Designing an antibody against a Gilliamella LexA DNA-binding domain

The target is a Gilliamella protein containing a LexA repressor DNA-binding domain. The site is a mostly helical surface with adjoining loops, where aromatic side chains lie among charged and polar ones.

Target sequence: MTELTKKQKNVLDAIKEFIKTNGYPPTRSEMASFFNYKSTNAIECFFKSLQKKGHIKIIKGIARGIILVDREV

Starting antibody Fv: VH: EVQLVESGGNLVQPGGSLRLSCEVSGFNMNVRLLSWVRQAPGQGLEWLSIIKLDDVTFYAESVKDRFTISRPDSKNTLYLQMNSLRAEDTGTYFCARSRLTPNPKLDVWGQGTTVTVSS VL: DIQMTQSPSSLSASVGDRVTITCQASQDISNRLNWYQQKPGKAPKLLIYGASNLYTGVSSKFSGSGSGTHFTLTISSLQPEDIATYYCQQGYSNVYSFGGGTKVEIK

The two are predicted to dock like this:
């Protein structure tokens, strides 16, 4: 099981909280706003890393296309 | 239950310093946006500062460079460090929470702590 | 900074009246406008977010409308428990701001 960096964990925890609060996943734009990133590139990189490590699945072509992966050990 | 409890309000002289605390419970403050808002006696609300995710901070111009918002990682406490205090800084200071939503809003407030700046 | 102008600054109305409060932004803020109620000696309480969305647990007597620069809060039937000061707040920029407030009283 690959550990998340602190920043990767912060991004994942924010995705989880957004879904819990709103009932749907955040856009990259919304995430960039919460972290005050100038562009969505940093968020996209975090999303790709989280998918690679098995925490989310990204659905192409959908603005809110993130699914949380339930990982039980 | 979600709670925000401010403390540290006091009487201070002009030019002095004061640190306010906001103790949080019932939520993970690291995945929330947190603000300080003040209200002078008999006056309206004035937003002062926000701390965003990854501790990015913004300030109202009236307090920029004098006030510092912070939330140390291992604590459930939001701070407002206030330096170079002036008479117009007198008022009640609230901490407030914003959840992660498309349109952030201040959905939970503390009851406030009173700061008086007087000679 | 975005200035928020509320009007009226105060009003007095009868029980059962429909009350409308307005808020004007100095620039286009889309729907990034929130409304709060504050009773004397108490902390503010969120009523409406995103211009028109009722916050959880808030009475449906409150409603909001508007977009861009002009926004309204409506109380459909004023009751004694609605005596308070009402504030608009823009959440469009990273530097928030409140309107000056509208004090609502009963005749």
């Amino acid at each position: 099981m690959t550990e998340l960096t602190k920043k990767q964990k912060n991004v994942l925890d924010a995705i989880k909280e957004f879904i819990k609060t709103n009932g749907y996943p955040p856009t990259r734009s919304e995430m960039a706003s919460f972290f005050n990133y100038k562009s969505t590139n940093a968020i996209e990189c975090f999303f790709k890393s989280l998918q690679k490590k098995g925490h989310i699945k990204i659905i192409k072509g959908i603005a809110r296309g993130i699914i949380l992966v339930d990982r039980e050990v | 239950e979600v709670q925000l409890v401010e403390s540290g309000g006091n009487l201070v002289q002009p030019g002095g310093s004061l640190r306010l605390s906001c103790e949080v419970s019932g939520f993970n403050m690291n995945v929330r946006l947190l603000s300080w808002v003040r209200q002078a006696p008999g006056q309206g609300l004035e937003w002062l500062s926000i701390i965003k995710l990854d501790d990015v901070t913004f300030y109202a111009e009236s307090v920029k460079d004098r006030f510092t918002i912070s939330r140390p990682d291992s604590k459930n406490t939001l701070y407002l460090q206030m330096n170079s205090l002036r008479a117009e800084d007198t008022g009640t200071y609230f901490c407030a929470r914003s959840r992660l939503t498309p349109n952030p809003k201040l959905d939970v407030w503390g009851q406030g702590t009173t700061v008086t700046v007087s000679s | 900074d975005i200035q928020m102008t509320q009007s009226p600054s105060s009003l007095s109305a009868s029980v059962g009246d429909r009350v409308t409060i307005t808020c004007q932004a100095s620039q286009d803020i889309s729907n990034r406008l929130n409304w709060y109620q504050q009773k004397p000696g108490k902390a503010p309480k969120l009523l409406i977010y995103g211009a028109s969305n009722l916050y959880t647990g808030v009475s449906s007597k409150f409603s909001g409308s508007g977009s861009g620069t002009h926004f309204t809060l409506t109380i459909s039937s004023l009751q004694p428990e609605d005596i308070a000061t009402y504030y608009c707040q823009q959440g469009y920029s990273n530097v928030y701001s409140f309107g000056g407030g509208t004090k609502v009283e009963i005749k």

All structures and binding effects here are predicted by computation, and none has been measured. H: and L: mark the antibody's heavy and light chains, target residues have no prefix, and numbering is sequential along each chain.

At the start, CDR-H1 meets D13 and E17, CDR-H2 lies along S33 to N36, and CDR-H3 covers a patch around F18 and F34. CDR-L3 reaches N36.

1. What do H:M29->I and H:R32->N in CDR-H1 do alongside H:P104->L in CDR-H3? They are predicted to strengthen binding greatly, and all are carried forward. H:R32 forms a salt bridge with E17, which asparagine only grazes, and H:P102 loses contact with E30. Before and after, H:29 has no stable target contact and H:104 just brushes F34. The contacts do not explain the gain.

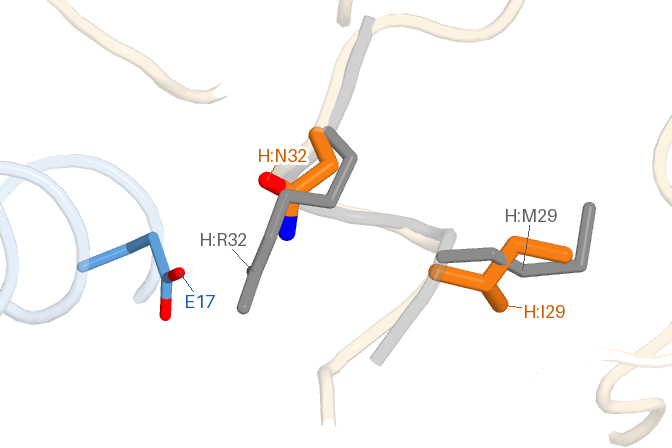
H:R32->N and H:M29->I are shown with E17, with old side chains gray, new ones orange and target residues blue. Dashes in these pictures mark polar contacts in a single prediction; the text follows the consensus of the predictions, so the two can differ.

2. How does a candidate with H:R99->N, H:T101->Y and L:N94->Y fare? Predicted affinity is much lower, so it is dropped. In the best design so far, H:R99 hydrogen-bonds to T21 and L:N94 to N36, while H:T101 skims the target. The candidate cannot be placed reliably, leaving its contacts unknown. Lost hydrogen bonds or the bulk of the tyrosines could contribute.

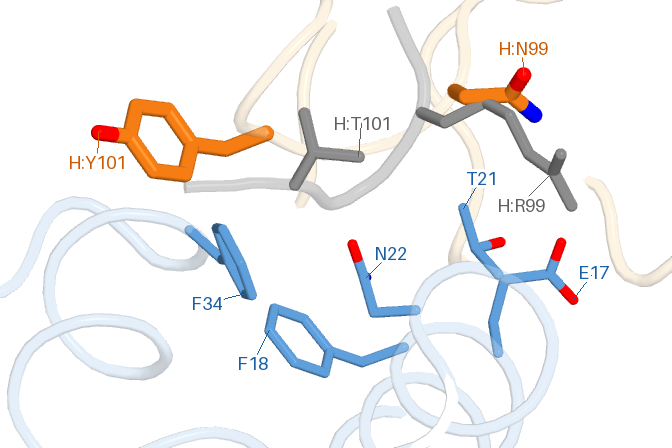
H:T101->Y and H:R99->N are shown with E17, F18, T21, N22 and F34.

3. What about H:N28->W, H:D54->N and H:R99->K? This set is predicted to weaken binding and is not kept. In CDR-H2, neutralizing H:D54 trades a salt bridge with K7 for hydrogen bonds to N10 and Y37. Lysine at H:99 still rests against T21 but lacks arginine's hydrogen bond, and neither residue at H:28 engages the target. Either polar loss may matter.

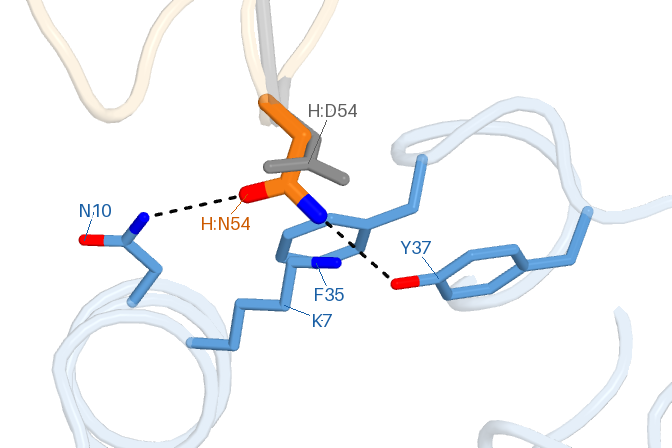
H:D54->N is shown with K7, N10, F35 and Y37.

4. What follows from H:L53->P, H:D54->M and H:S98->A? Predicted affinity falls sharply, and the candidate is discarded. H:L53 lies against F34 and F35, and its backbone hydrogen-bonds to that of F34. Proline, which has no backbone NH, keeps only the F35 contact. Methionine at H:54 touches K7, N10 and F35 but cannot form the salt bridge, while H:98 remains out of steady contact. Elsewhere, H:N32 gains a hydrogen bond to E17 and H:P102 loses F18. Disrupted backbone pairing is a plausible cause.

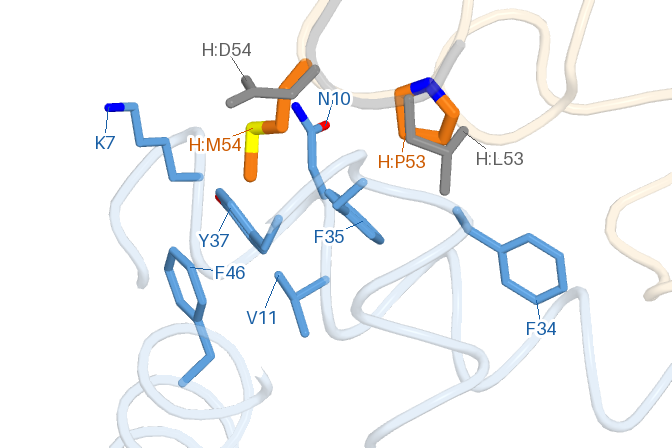
H:D54->M and H:L53->P are shown with target residues including K7, N10, F34 and F35.

5. How does CDR-H3 respond to H:R99->K, H:L100->Q and H:T101->F? The substitutions are predicted to impair binding severely and are left behind. H:L100 nestles among A14, E17, F18 and F34, flanked by H:R99 on T21 and the lightly touching H:T101. No dependable arrangement emerges for the candidate, but polar glutamine may be a poor match for leucine's largely nonpolar surroundings.

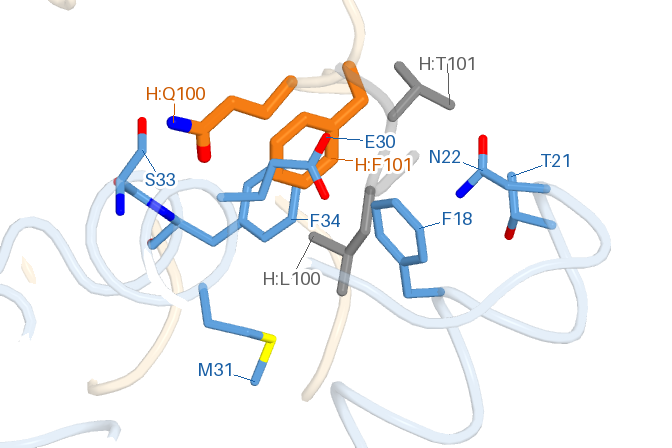
H:L100->Q and H:T101->F are overlaid on the earlier design's pose, with target residues including F18, T21, N22 and F34.

6. What happens with H:K52->R, H:F58->L and H:L100->R? Binding is predicted to be far weaker, so the best design so far stands. In that design, H:K52 hydrogen-bonds to the S33 backbone and H:F58 leans on N36. The candidate's placement is uncertain. Putting a charge where H:L100 meets aromatic rings could be costly, though the CDR-H2 substitutions may share the blame.

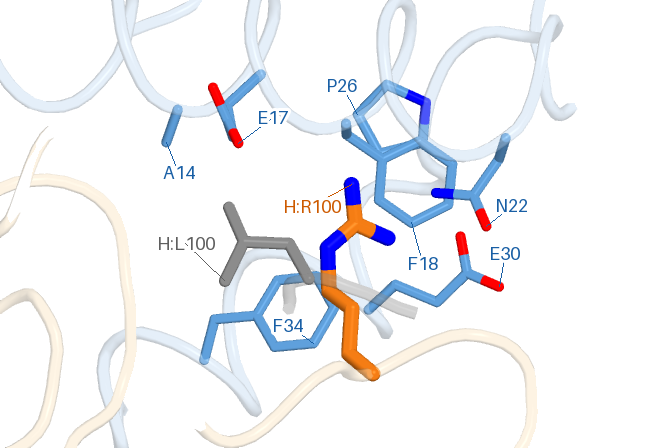
H:L100->R is overlaid on the earlier design's pose, with target residues including A14, E17, F18 and F34.

7. Where do H:D55->G, H:V56->P and H:N103->L lead? Predicted affinity is higher, making this the best design so far. Proline keeps valine's contact with N36, and H:55 and H:103 have no lasting target contact in either form. H:P102 regains E30. Glycine followed by proline may suit the CDR-H2 turn, but their effect cannot be separated from the CDR-H3 substitution.

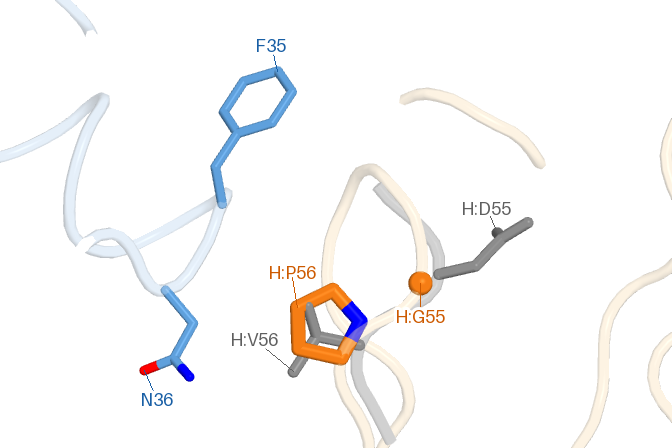
H:V56->P and H:D55->G are shown with F35 and N36.

8. What is the effect of H:N32->T, H:K52->H and H:L104->I? Predicted affinity is essentially unchanged, and the set is not adopted. Histidine retains lysine's hydrogen bond to the S33 backbone, adds one to F34, and packs against N36 instead of F34. Isoleucine meets F34 more fully than leucine, while threonine gives up a faint touch on E17. These shifts may be minor or may cancel.

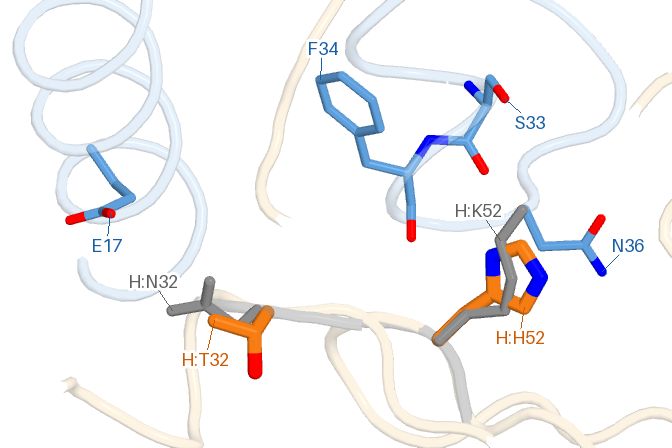
H:K52->H and H:N32->T are shown with E17, S33, F34 and N36.

9. How do H:P56->V, H:L100->F and H:P102->V perform together? They are predicted to weaken binding greatly and are rejected. Beforehand, H:P56 contacts N36, H:L100 sits against A14, E17 and F34, and H:P102 against F18, Y24 and E30. The new complex is too uncertain to read. Phenylalanine is nonpolar like leucine, so the trouble may be its shape, or the loss of the prolines' rigidity.

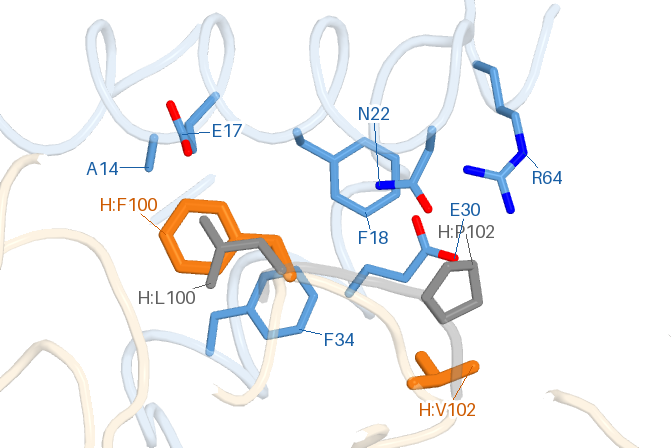
H:L100->F and H:P102->V are shown with target residues including A14, F18, E30 and F34.

10. What comes of pairing H:L53->Y with H:R99->E? Predicted affinity is far lower, and neither is retained. H:L53 fits against F34 and F35, and H:R99 here forms a salt bridge with E17 besides bonding to T21. The candidate has no trustworthy bound structure, but tyrosine could crowd the phenylalanines and glutamate could repel E17.

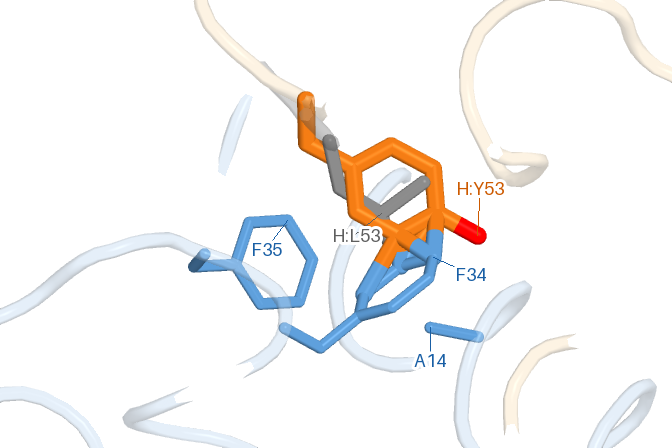
H:L53->Y is shown with A14, F34 and F35.

11. And H:R99->P with L:G91->N? This pair is predicted to improve binding and joins the best design so far. Proline surrenders arginine's salt bridge with E17 and hydrogen bond to T21, leaving only a glancing touch on T21. In CDR-L3, neither residue at L:91 holds a target contact. The contacts do not account for the result, though either substitution might stabilize a useful loop shape.

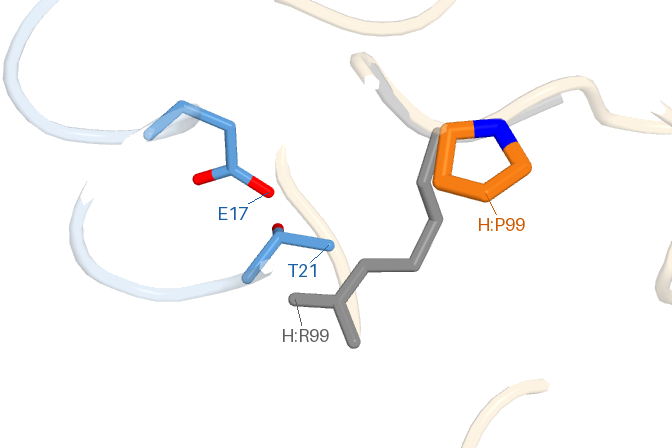
H:R99->P is shown with E17 and T21.

12. What do the tyrosines of H:V31->Y and H:T101->Y bring? They lower predicted affinity and are set aside. Tyrosine at H:31 keeps valine's contacts with D13, A14 and E17 and adds hydrogen bonds to N10 and D13. At H:101, a light touch on T21 becomes firm packing, and H:L100 gains F18. The added contacts leave the decline unexplained; strain or the cost of shedding water might outweigh them.

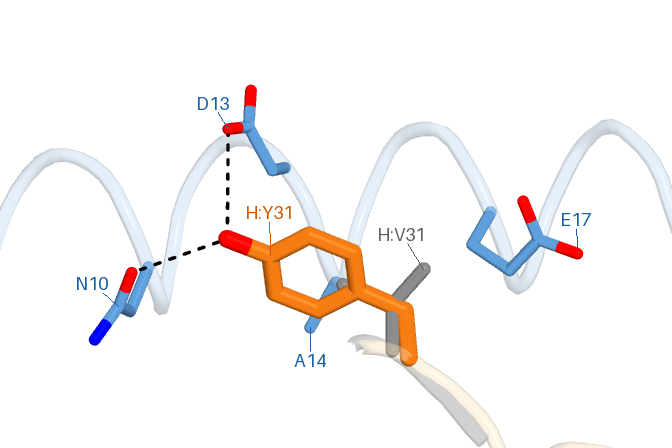
H:V31->Y is shown with N10, D13, A14 and E17.

13. How does the combination H:V31->P, H:F58->L and H:T101->V turn out? It is predicted to impair binding heavily and goes no further. It alters the valine lying on D13, A14 and E17, the ring against N36, and a threonine in marginal contact. The new contacts cannot be assigned with confidence. Proline might distort CDR-H1, and H:F58->L, shared with candidate 6, is another suspect.

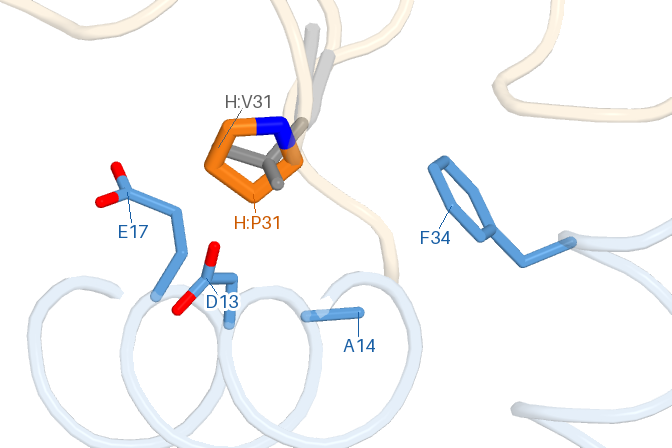
H:V31->P is shown with D13, A14, E17 and F34.

14. What changes with H:K52->W, H:D54->N and H:P102->W? Predicted affinity drops steeply, so none is kept. Tryptophan at H:52 covers S33, F34 and N36 but lacks lysine's hydrogen bond to the S33 backbone. At H:102, it keeps E30 but loses F18 and Y24. Asparagine at H:54 preserves the N10 and F35 contacts and adds K7, while framework H:D73 gains packing against K6. The lost contacts suggest that the tryptophans fit poorly.

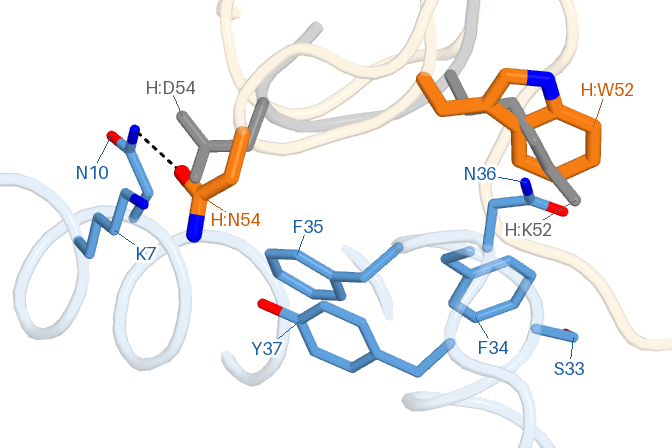
H:D54->N and H:K52->W are shown with target residues including K7, N10, S33, F34 and N36.

15. What results from H:P56->V, H:P99->R and H:L104->D? The set is predicted to weaken binding and is not carried forward. Valine still meets N36, and arginine recovers its bonds to E17 and T21, while aspartate loses leucine's slight contact with F34. H:D54 exchanges its N10 hydrogen bond for contact with Y37, and H:L100 gains F18. Looser loops or the new charge at H:104 may outweigh the restored salt bridge.

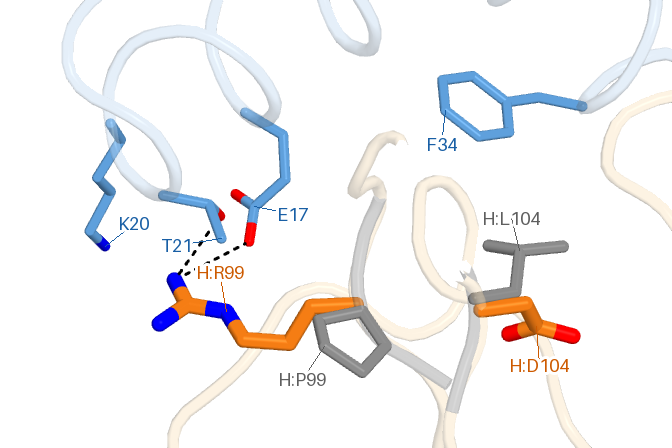
H:P99->R and H:L104->D are shown with E17, K20, T21 and F34.

The best design overall is candidate 11, with a confidently modelled interface and far higher predicted affinity than the start. It carries H:M29->I, H:R32->N, H:D55->G, H:V56->P, H:R99->P, H:N103->L, H:P104->L and L:G91->N.

Final design: VH: EVQLVESGGNLVQPGGSLRLSCEVSGFNINVNLLSWVRQAPGQGLEWLSIIKLDGPTFYAESVKDRFTISRPDSKNTLYLQMNSLRAEDTGTYFCARSPLTPLLKLDVWGQGTTVTVSS VL: DIQMTQSPSSLSASVGDRVTITCQASQDISNRLNWYQQKPGKAPKLLIYGASNLYTGVSSKFSGSGSGTHFTLTISSLQPEDIATYYCQQNYSNVYSFGGGTKVEIK

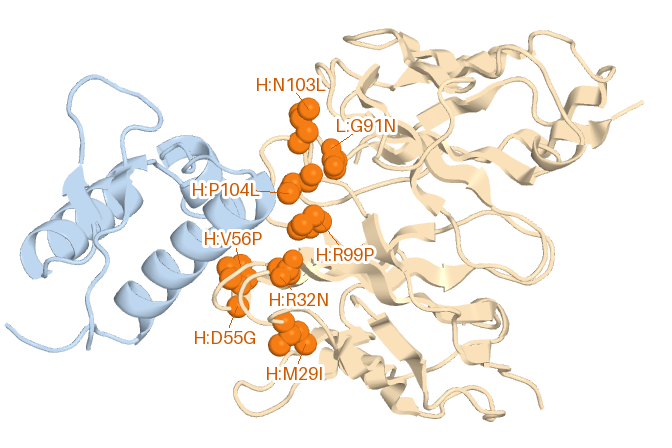
The final complex is shown with the target pale blue, the antibody pale orange and side chains that differ from the start as orange spheres.

What does this target want from a binder? Because substitutions come in groups, preferences at single positions are inferences. The predictions favor moderately sized nonpolar side chains at the center: H:V31 against D13, A14 and E17, H:L53 on F34 and F35, H:L100 on A14 and F34, and H:P102 on F18 and Y24. The backbones of H:L53 and H:L100 also hydrogen-bond to F34 and N22, respectively.

Around that center, they favor a hydrogen-bond donor at H:52 for the S33 backbone and aspartate at H:54 beside N10 and F35, with H:P56, H:F58 and L:N94 around N36. H:D73, never varied, pairs with K6. Prolines at H:56 and H:99 belong to favored sets, and salt bridges to E17 appear dispensable.

The predictions disfavor sets that put proline at H:31 or H:53, polar or charged side chains at H:100, or large aromatics at the central positions. On this surface, extra contacts alone do not ensure higher predicted affinity.